The target is a SET domain-containing protein from an unclassified Aureispira, possibly just one domain of it.

Target sequence: MSQQIPHIFVAHSTLHGQGVFTGAKINAGSIIEICPILYLPKNDIVALQTTIINDYYFEWGTNLDAGALALGYGSIYNHSFKPNAYYNVDMENNTLSIYALRTITPGDEITINYNGDPEDDSPLWFESK

Starting nanobody, numbered sequentially along the chain: QVQLQESGGGLVQPGGSLRLSCAASGSSFRFINMGWYRQTPGNQRELVATIFSGGNTKYADSLKGRFTISRENAENTVYLQMNSLKPEDTAIYYCKYLDVEPDEDYSSYWGQGTQVTVSS

The predicted pose of the binder on its target:
Amino acid sequence: MSQQIPHIFVAHSTLHGQGVFTGAKINAGSIIEICPILYLPKNDIVALQTTIINDYYFEWGTNLDAGALALGYGSIYNHSFKPNAYYNVDMENNTLSIYALRTITPGDEITINYNGDPEDDSPLWFESK
Amino acid sequence: QVQLQESGGGLVQPGGSLRLSCAASGSSFRFINMGWYRQTPGNQRELVATIFSGGNTKYADSLKGRFTISRENAENTVYLQMNSLKPEDTAIYYCKYLDVEPDEDYSSYWGQGTQVTVSS
Repeated sequence: MSQQIPHIFVAHSTLHGQGVFTGAKINAGSIIEICPILYLPKNDIVALQTTIINDYYFEWGTNLDAGALALGYGSIYNHSFKPNAYYNVDMENNTLSIYALRTITPGDEITINYNGDPEDDSPLWFESK
Repeated sequence: QVQLQESGGGLVQPGGSLRLSCAASGSSFRFINMGWYRQTPGNQRELVATIFSGGNTKYADSLKGRFTISRENAENTVYLQMNSLKPEDTAIYYCKYLDVEPDEDYSSYWGQGTQVTVSS
């Protein structure tokens, strides 16, 4: 199942490359997007290490040795250590969902913490591999 | 306001097991994650384990699968099963819940801590 609220859009980001933005207010706790994922088996992860995909997939699977490329806008949301959104994984249904952590003002970029926990200050490099 | 109460700590011999629990009371909106941290004197609290609202978990690398985080009945109670306990696991264990606040932000809530002591 996939779902995306109206008025979010992709645009150039001051943080990194492209980002996801909102044209409308999003209340804290609201669902922003339910992203289906493209499952990347362990062997594919090895092959993808030298490609741009290596910077975009999420860790997946019971041992976190597989990957997931979140579809919709799911792989375009940028990272922040002070995010306004968070993501939730559902490995049974192979979805990744974006929720507002706090109320998001029109015009703002929607950001998540790639560590999963909005308060996790851990360096990103160990999660992207 | 959310209030957290840990229980299940105590004195145990090396190789033993303990199960910690943390119950939340008060009003909440949506918990993002629930986790366990531990602290020894003179050190910062360190992550032990986190369980996210979707059910996925994250553990500190150093624990080698000896600890398991879980929750019961999707209620506001989280557990930490600690097996094969070692003296270095001696610490105050704190639960932490992260809750989305309805007005414009989120809050982290901490328990009071429960002492775990592993010694012969």

Every structure and effect here is computational, with each outcome decided by a prediction rather than an assay.

We begin in the binder's CDR3 with D103G, at an aspartate that only grazes the target's T103. Here's what it does: it raises predicted affinity. The glycine's backbone hydrogen bonds to T103, and the binder's Y106 gains a hydrogen bond to the target's E119. Glycine's flexibility probably lets the loop settle. This becomes the parent, the best design so far, on which we build.

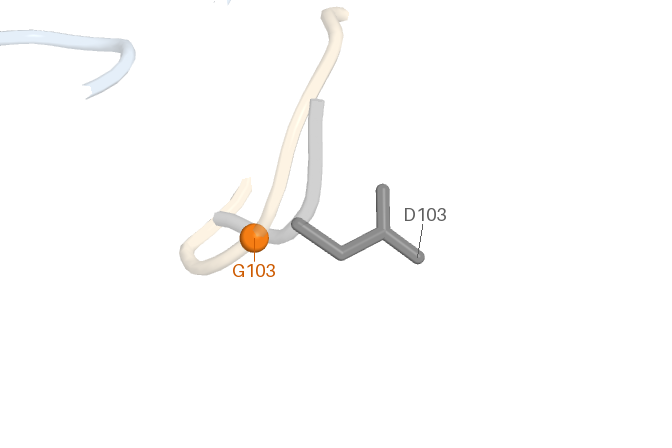
D103G, with the old side chain gray and the new orange; target residues, blue in these close-ups, are too distant to be drawn here. These views use one predicted model apiece and draw its polar contacts as dashes; the discussion ignores those that don't recur across predictions.

Next is S53G/P102L. The serine, in CDR2, hydrogen bonds to the target's N88, and the CDR3 proline has no steady contact. The variant is predicted to perform better than the parent. The serine's bond goes and the leucine finds no lasting partner, but the binder's I32 now reaches the target's P118. Both mutations could loosen their loops, and we can't separate them. We carry both forward.

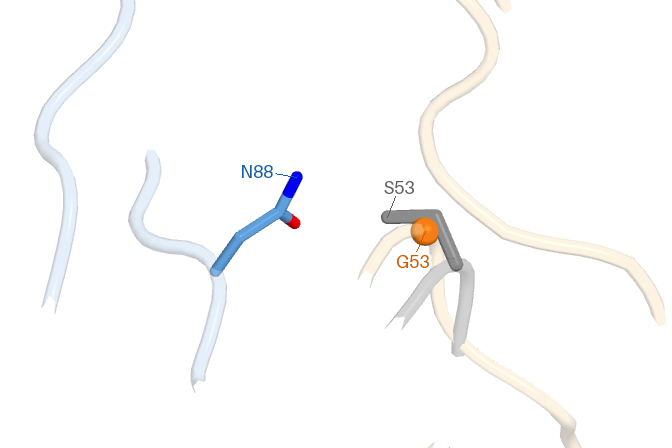
S53G beside the target's N88.

Now Y106S. This CDR3 tyrosine lies against the target's L101, R102 and E119, hydrogen bonding to E119 and to the backbone of L101. Predicted affinity comes out far behind the parent's. No reliable pose emerges, presumably because serine can neither cover that surface nor reach E119.

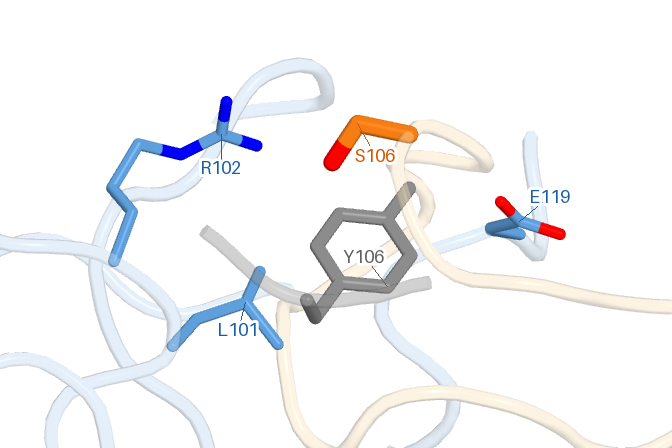
Y106S on the parent's pose, with the target's L101, R102 and E119.

Take F31I/L98M/E101K. In CDR1, F31 brushes the target's Y86. In CDR3, L98 rests on the target's P118 and E119, while E101 has no steady partner. Together the mutations lower predicted affinity. Methionine keeps leucine's contacts, isoleucine leaves Y86, and lysine skims the target's A28. These small shifts don't identify a cause, and the parent stays.

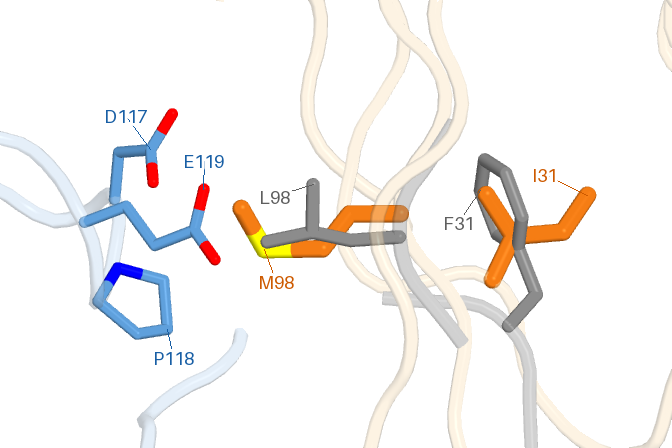
L98M and F31I, with the target's D117, P118 and E119.

F29G removes a CDR1 ring that sits on the target's G29. The variant is predicted to perform on par with the parent. The contact disappears, but the binder's L102 moves against that same glycine, perhaps compensating. We keep the parent.

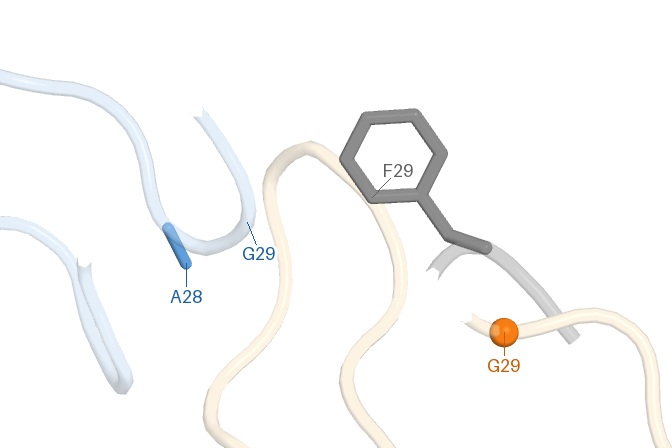
F29G near the target's A28 and G29.

F29G/Y106W pairs that mutation with a change at the tyrosine touching the target's L101, R102 and E119. Modelled affinity comes out far behind. Tryptophan keeps the packing and the backbone bond but loses the hydrogen bond to E119, and the binder's D105 lets go of the target's R102. Since F29G alone is neutral, suspicion falls on tryptophan, which is bulkier and lacks the hydroxyl.

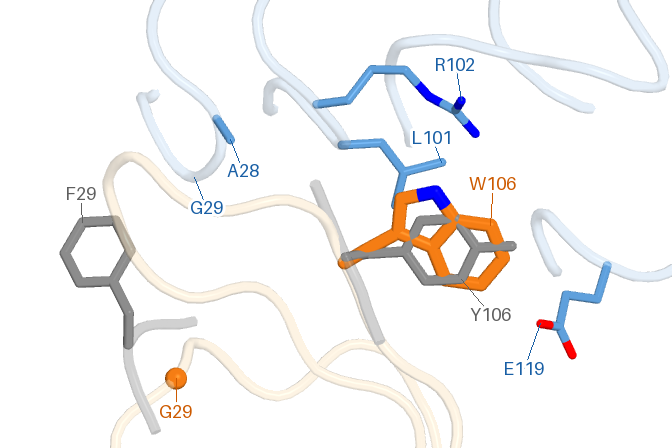
Y106W and F29G, with the target's A28, G29, L101, R102 and E119.

Consider G54N/N56Y/D105E. In CDR2, G54 lightly touches the target's N88 and V89, and N56 leans on V89. In CDR3, D105 forms a salt bridge with the target's R102. The combination sharply lowers predicted affinity. The new asparagine bonds to V89's backbone and the tyrosine reaches the target's M91, but glutamate loses the bridge, and the binder's I32 slips off the target's P118. The larger side chains may shift the fit, though we can't blame any one.

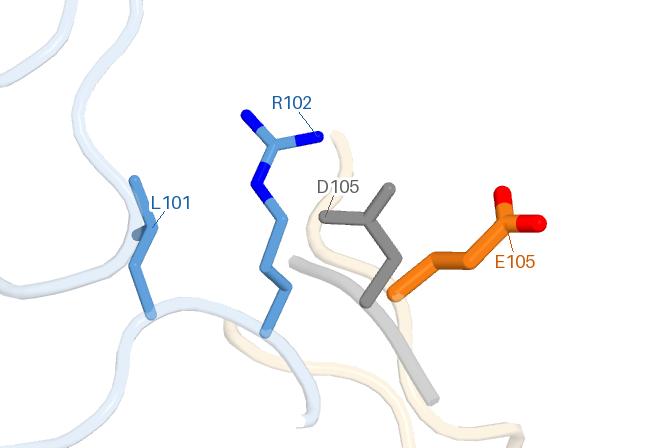
D105E with the target's L101 and R102.

In F29G/F52Y/V100I, the binder's F29 starts on the target's G29, its CDR2 residue F52 on D117, and its CDR3 residue V100 on A28, G29 and L101. This variant is predicted to perform far worse. Isoleucine keeps valine's partners, tyrosine shifts to the target's G116, and the binder's I32 again loses the target's P118. With F29G tolerated alone, the added bulk at 52, 100 or both is the likelier trouble.

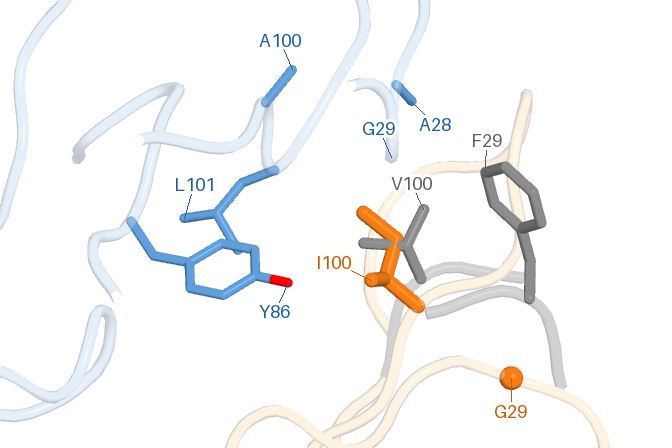
V100I and F29G, with the target's A28, G29, Y86, A100 and L101.

Let's turn to I32M, at the CDR1 isoleucine that touches the target's Y86 and P118. Predicted affinity falls far behind. No dependable pose is found. Methionine is also hydrophobic, but it is longer and unbranched, so shape may matter between these rings.

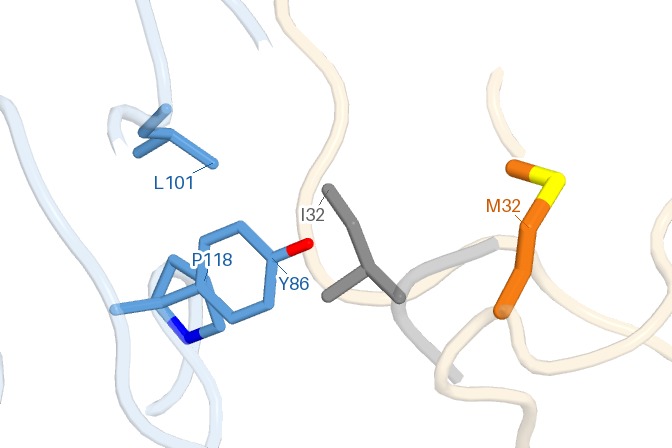
I32M on the parent's pose, with the target's Y86, L101 and P118.

I32T changes the same contact with the target's Y86 and P118. Here's what it does: it greatly lowers predicted affinity. Again the pose is uncertain. Threonine keeps the branch but is smaller and polar, so the site seems to need both isoleucine's shape and its nonpolar surface.

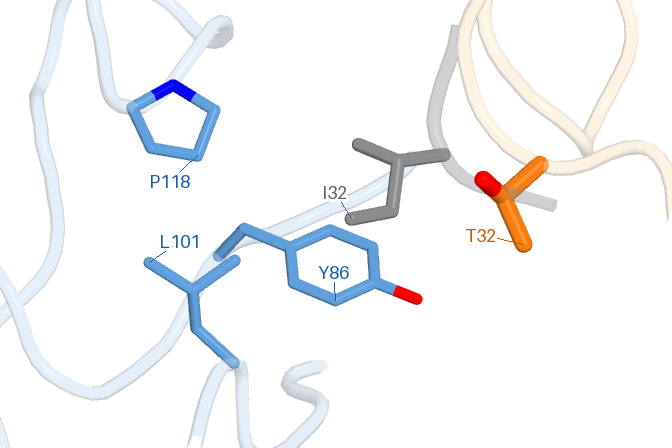
I32T with the target's Y86, L101 and P118.

Now S28I/L98M/E101K. The binder's S28, in CDR1, and E101 have no steady contacts, while its L98 covers the target's P118 and E119. The variant is predicted to perform about as well as the parent, which stays. Methionine holds the same partners, isoleucine finds none, and lysine grazes the target's A28 and G29. Compared with F31I/L98M/E101K, either F31I hurts, S28I helps, or both.

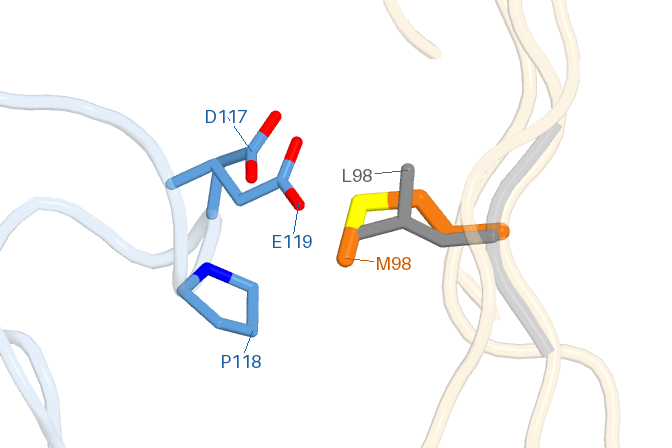
L98M with the target's D117, P118 and E119.

Next, F52N/E104L/S108R. The binder's F52 rests on the target's D117, its E104 makes a backbone bond with the target's T103, and its S108 just reaches the target's E119. Computed affinity comes out far behind. There is no trustworthy pose to inspect. Losing the ring is one plausible cause, but either CDR3 mutation could contribute.

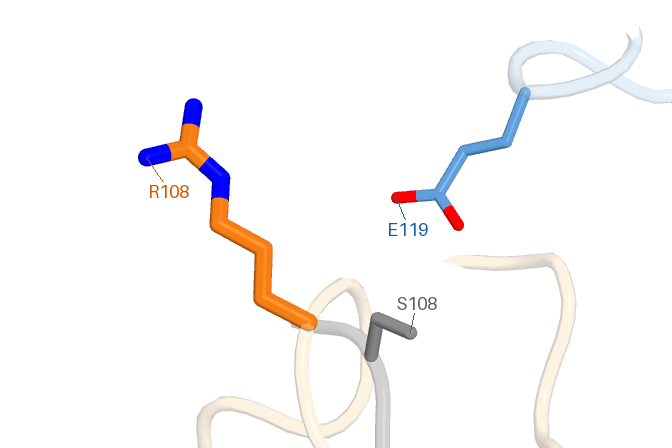
S108R on the parent's pose, with the target's E119.

N33D alters a CDR1 asparagine that hydrogen bonds to the target's D117. It lowers predicted affinity by a wide margin. The binder docks differently, with the aspartate against the target's H7 and G23. Replacing a hydrogen bond donor with a negative charge beside D117 probably makes the original site repulsive.

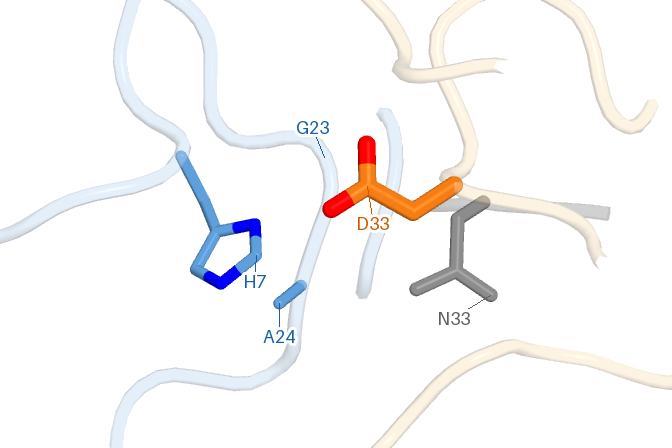
N33D with the parent superimposed on the variant, near the target's H7, G23 and A24.

N33L/L98H/S108L changes that same partner of the target's D117, the leucine on P118 and E119, and the serine at the edge of E119. The variant is predicted to perform far worse. It yields no convincing pose. Leucine at 33, like aspartate, lacks a side-chain donor for D117, although the other mutations may share the blame.

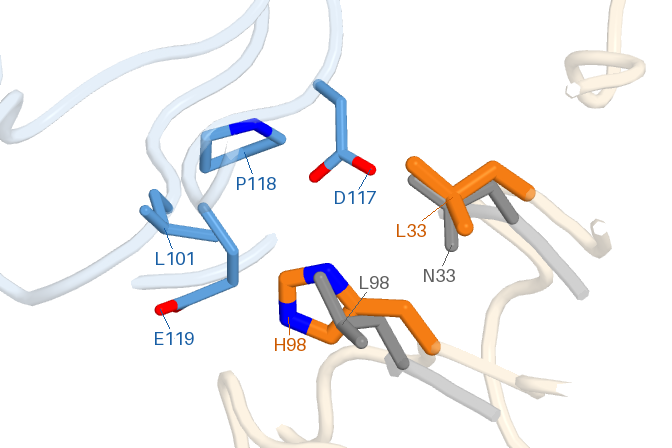
L98H and N33L, with the target's L101, D117, P118 and E119.

In S28I/F29G/E101K, only the phenylalanine has a steady contact to begin with, on the target's G29. Predicted affinity comes out ahead. None of the new residues makes a firm contact, but the binder's G54 and G103 gain backbone bonds to the target's N88 and A28, respectively, even as the D105 salt bridge goes. The loops may seat better, and removing a glutamate may suit this acidic site. No mutation earns the credit alone, and all three enter the parent.

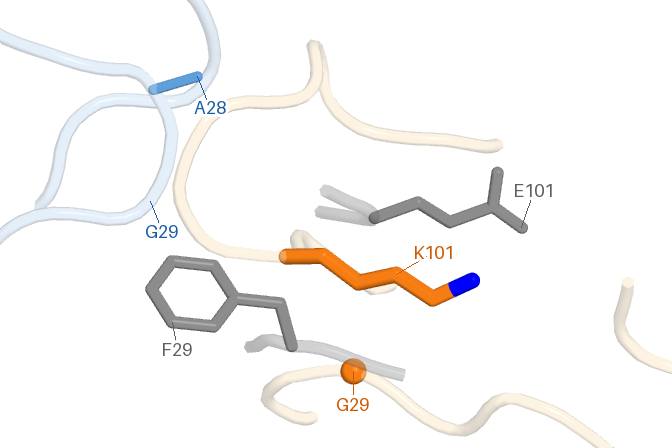
F29G and E101K near the target's A28 and G29.

From there we try K96Y/Y106W, both in CDR3. The lysine forms a salt bridge with the target's E119, and the tyrosine bonds to E119 and L101. The pair steeply lowers predicted affinity. No clear pose survives, plausibly because E119 loses both its countercharge and its hydroxyl partner.

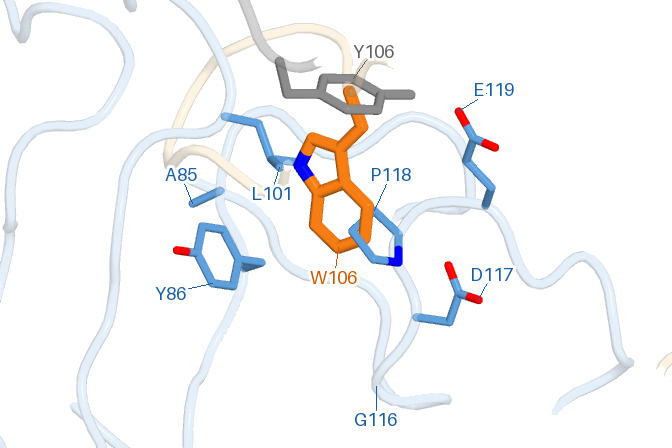
Y106W on the parent's pose, with target residues including Y86, L101, P118 and E119.

G54R replaces a CDR2 glycine whose backbone bonds to the target's N88. The variant is predicted to perform far worse. Its pose is unresolved. Asparagine here was also part of a large loss, so this turn may need glycine's small size or backbone freedom.

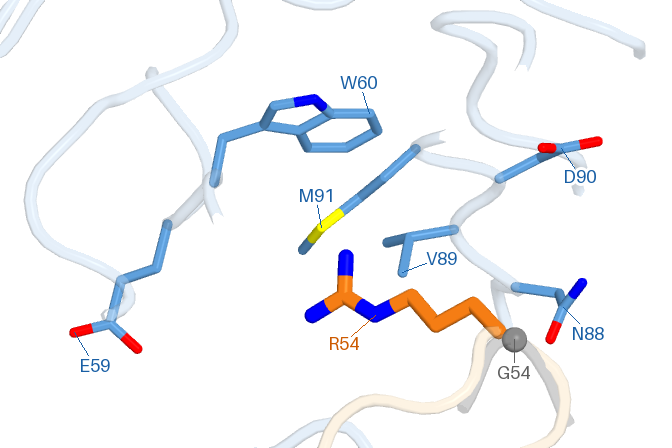
G54R on the parent's pose, with target residues including W60, N88, V89 and M91.

F31L changes the CDR1 ring that brushes the target's Y86. Predicted affinity comes out even. Leucine keeps that light touch, so the ring seems dispensable, although the binder's R30 and N56 each lose a contact. The parent stays.

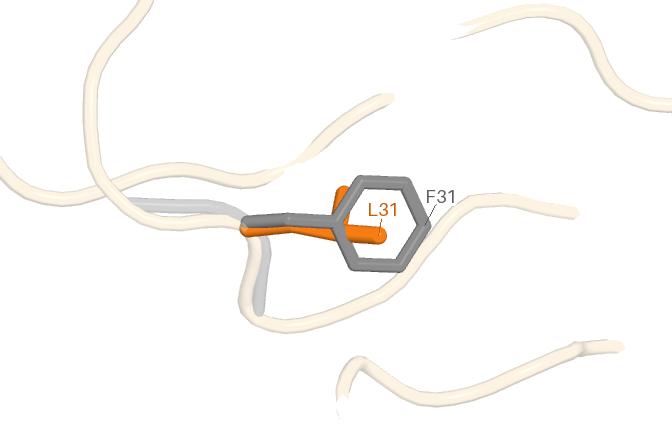
F31L, with no target residue near enough to be drawn.

The best design overall carries S28I/F29G/S53G/E101K/P102L/D103G. It is predicted to bind far better than the start, with a confidently modelled interface.

Its sequence: QVQLQESGGGLVQPGGSLRLSCAASGSIGRFINMGWYRQTPGNQRELVATIFGGGNTKYADSLKGRFTISRENAENTVYLQMNSLKPEDTAIYYCKYLDVKLGEDYSSYWGQGTQVTVSS

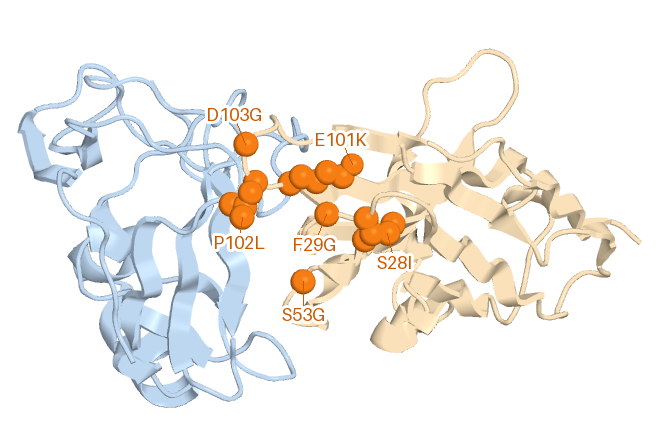
The final complex, with the target pale blue, the binder pale orange and the mutated side chains as orange spheres.

So what does this target want? The predictions favor polar partners for its acidic loop: the binder's N33 donating a hydrogen bond to D117, its K96, Y106 and S108 meeting E119, and its K58 pairing with D120. They favor closely fitted hydrophobic side chains too, with the binder's I32 between the target's Y86 and P118, F52 on G116 and D117, L98 on P118, and V100 on A28, G29 and L101. The clearest evidence is for isoleucine at 32, asparagine at 33, glycine at 54 and tyrosine at 106, while the other positions changed only in groups or went untested.

The predicted gains come at the edges, each involving a new glycine, and the binder's positions 29 and 31 can do without a ring. The predictions argue against an acid facing D117, stripping E119 of its partners, reshaping I32, and adding bulk at 54 or 106.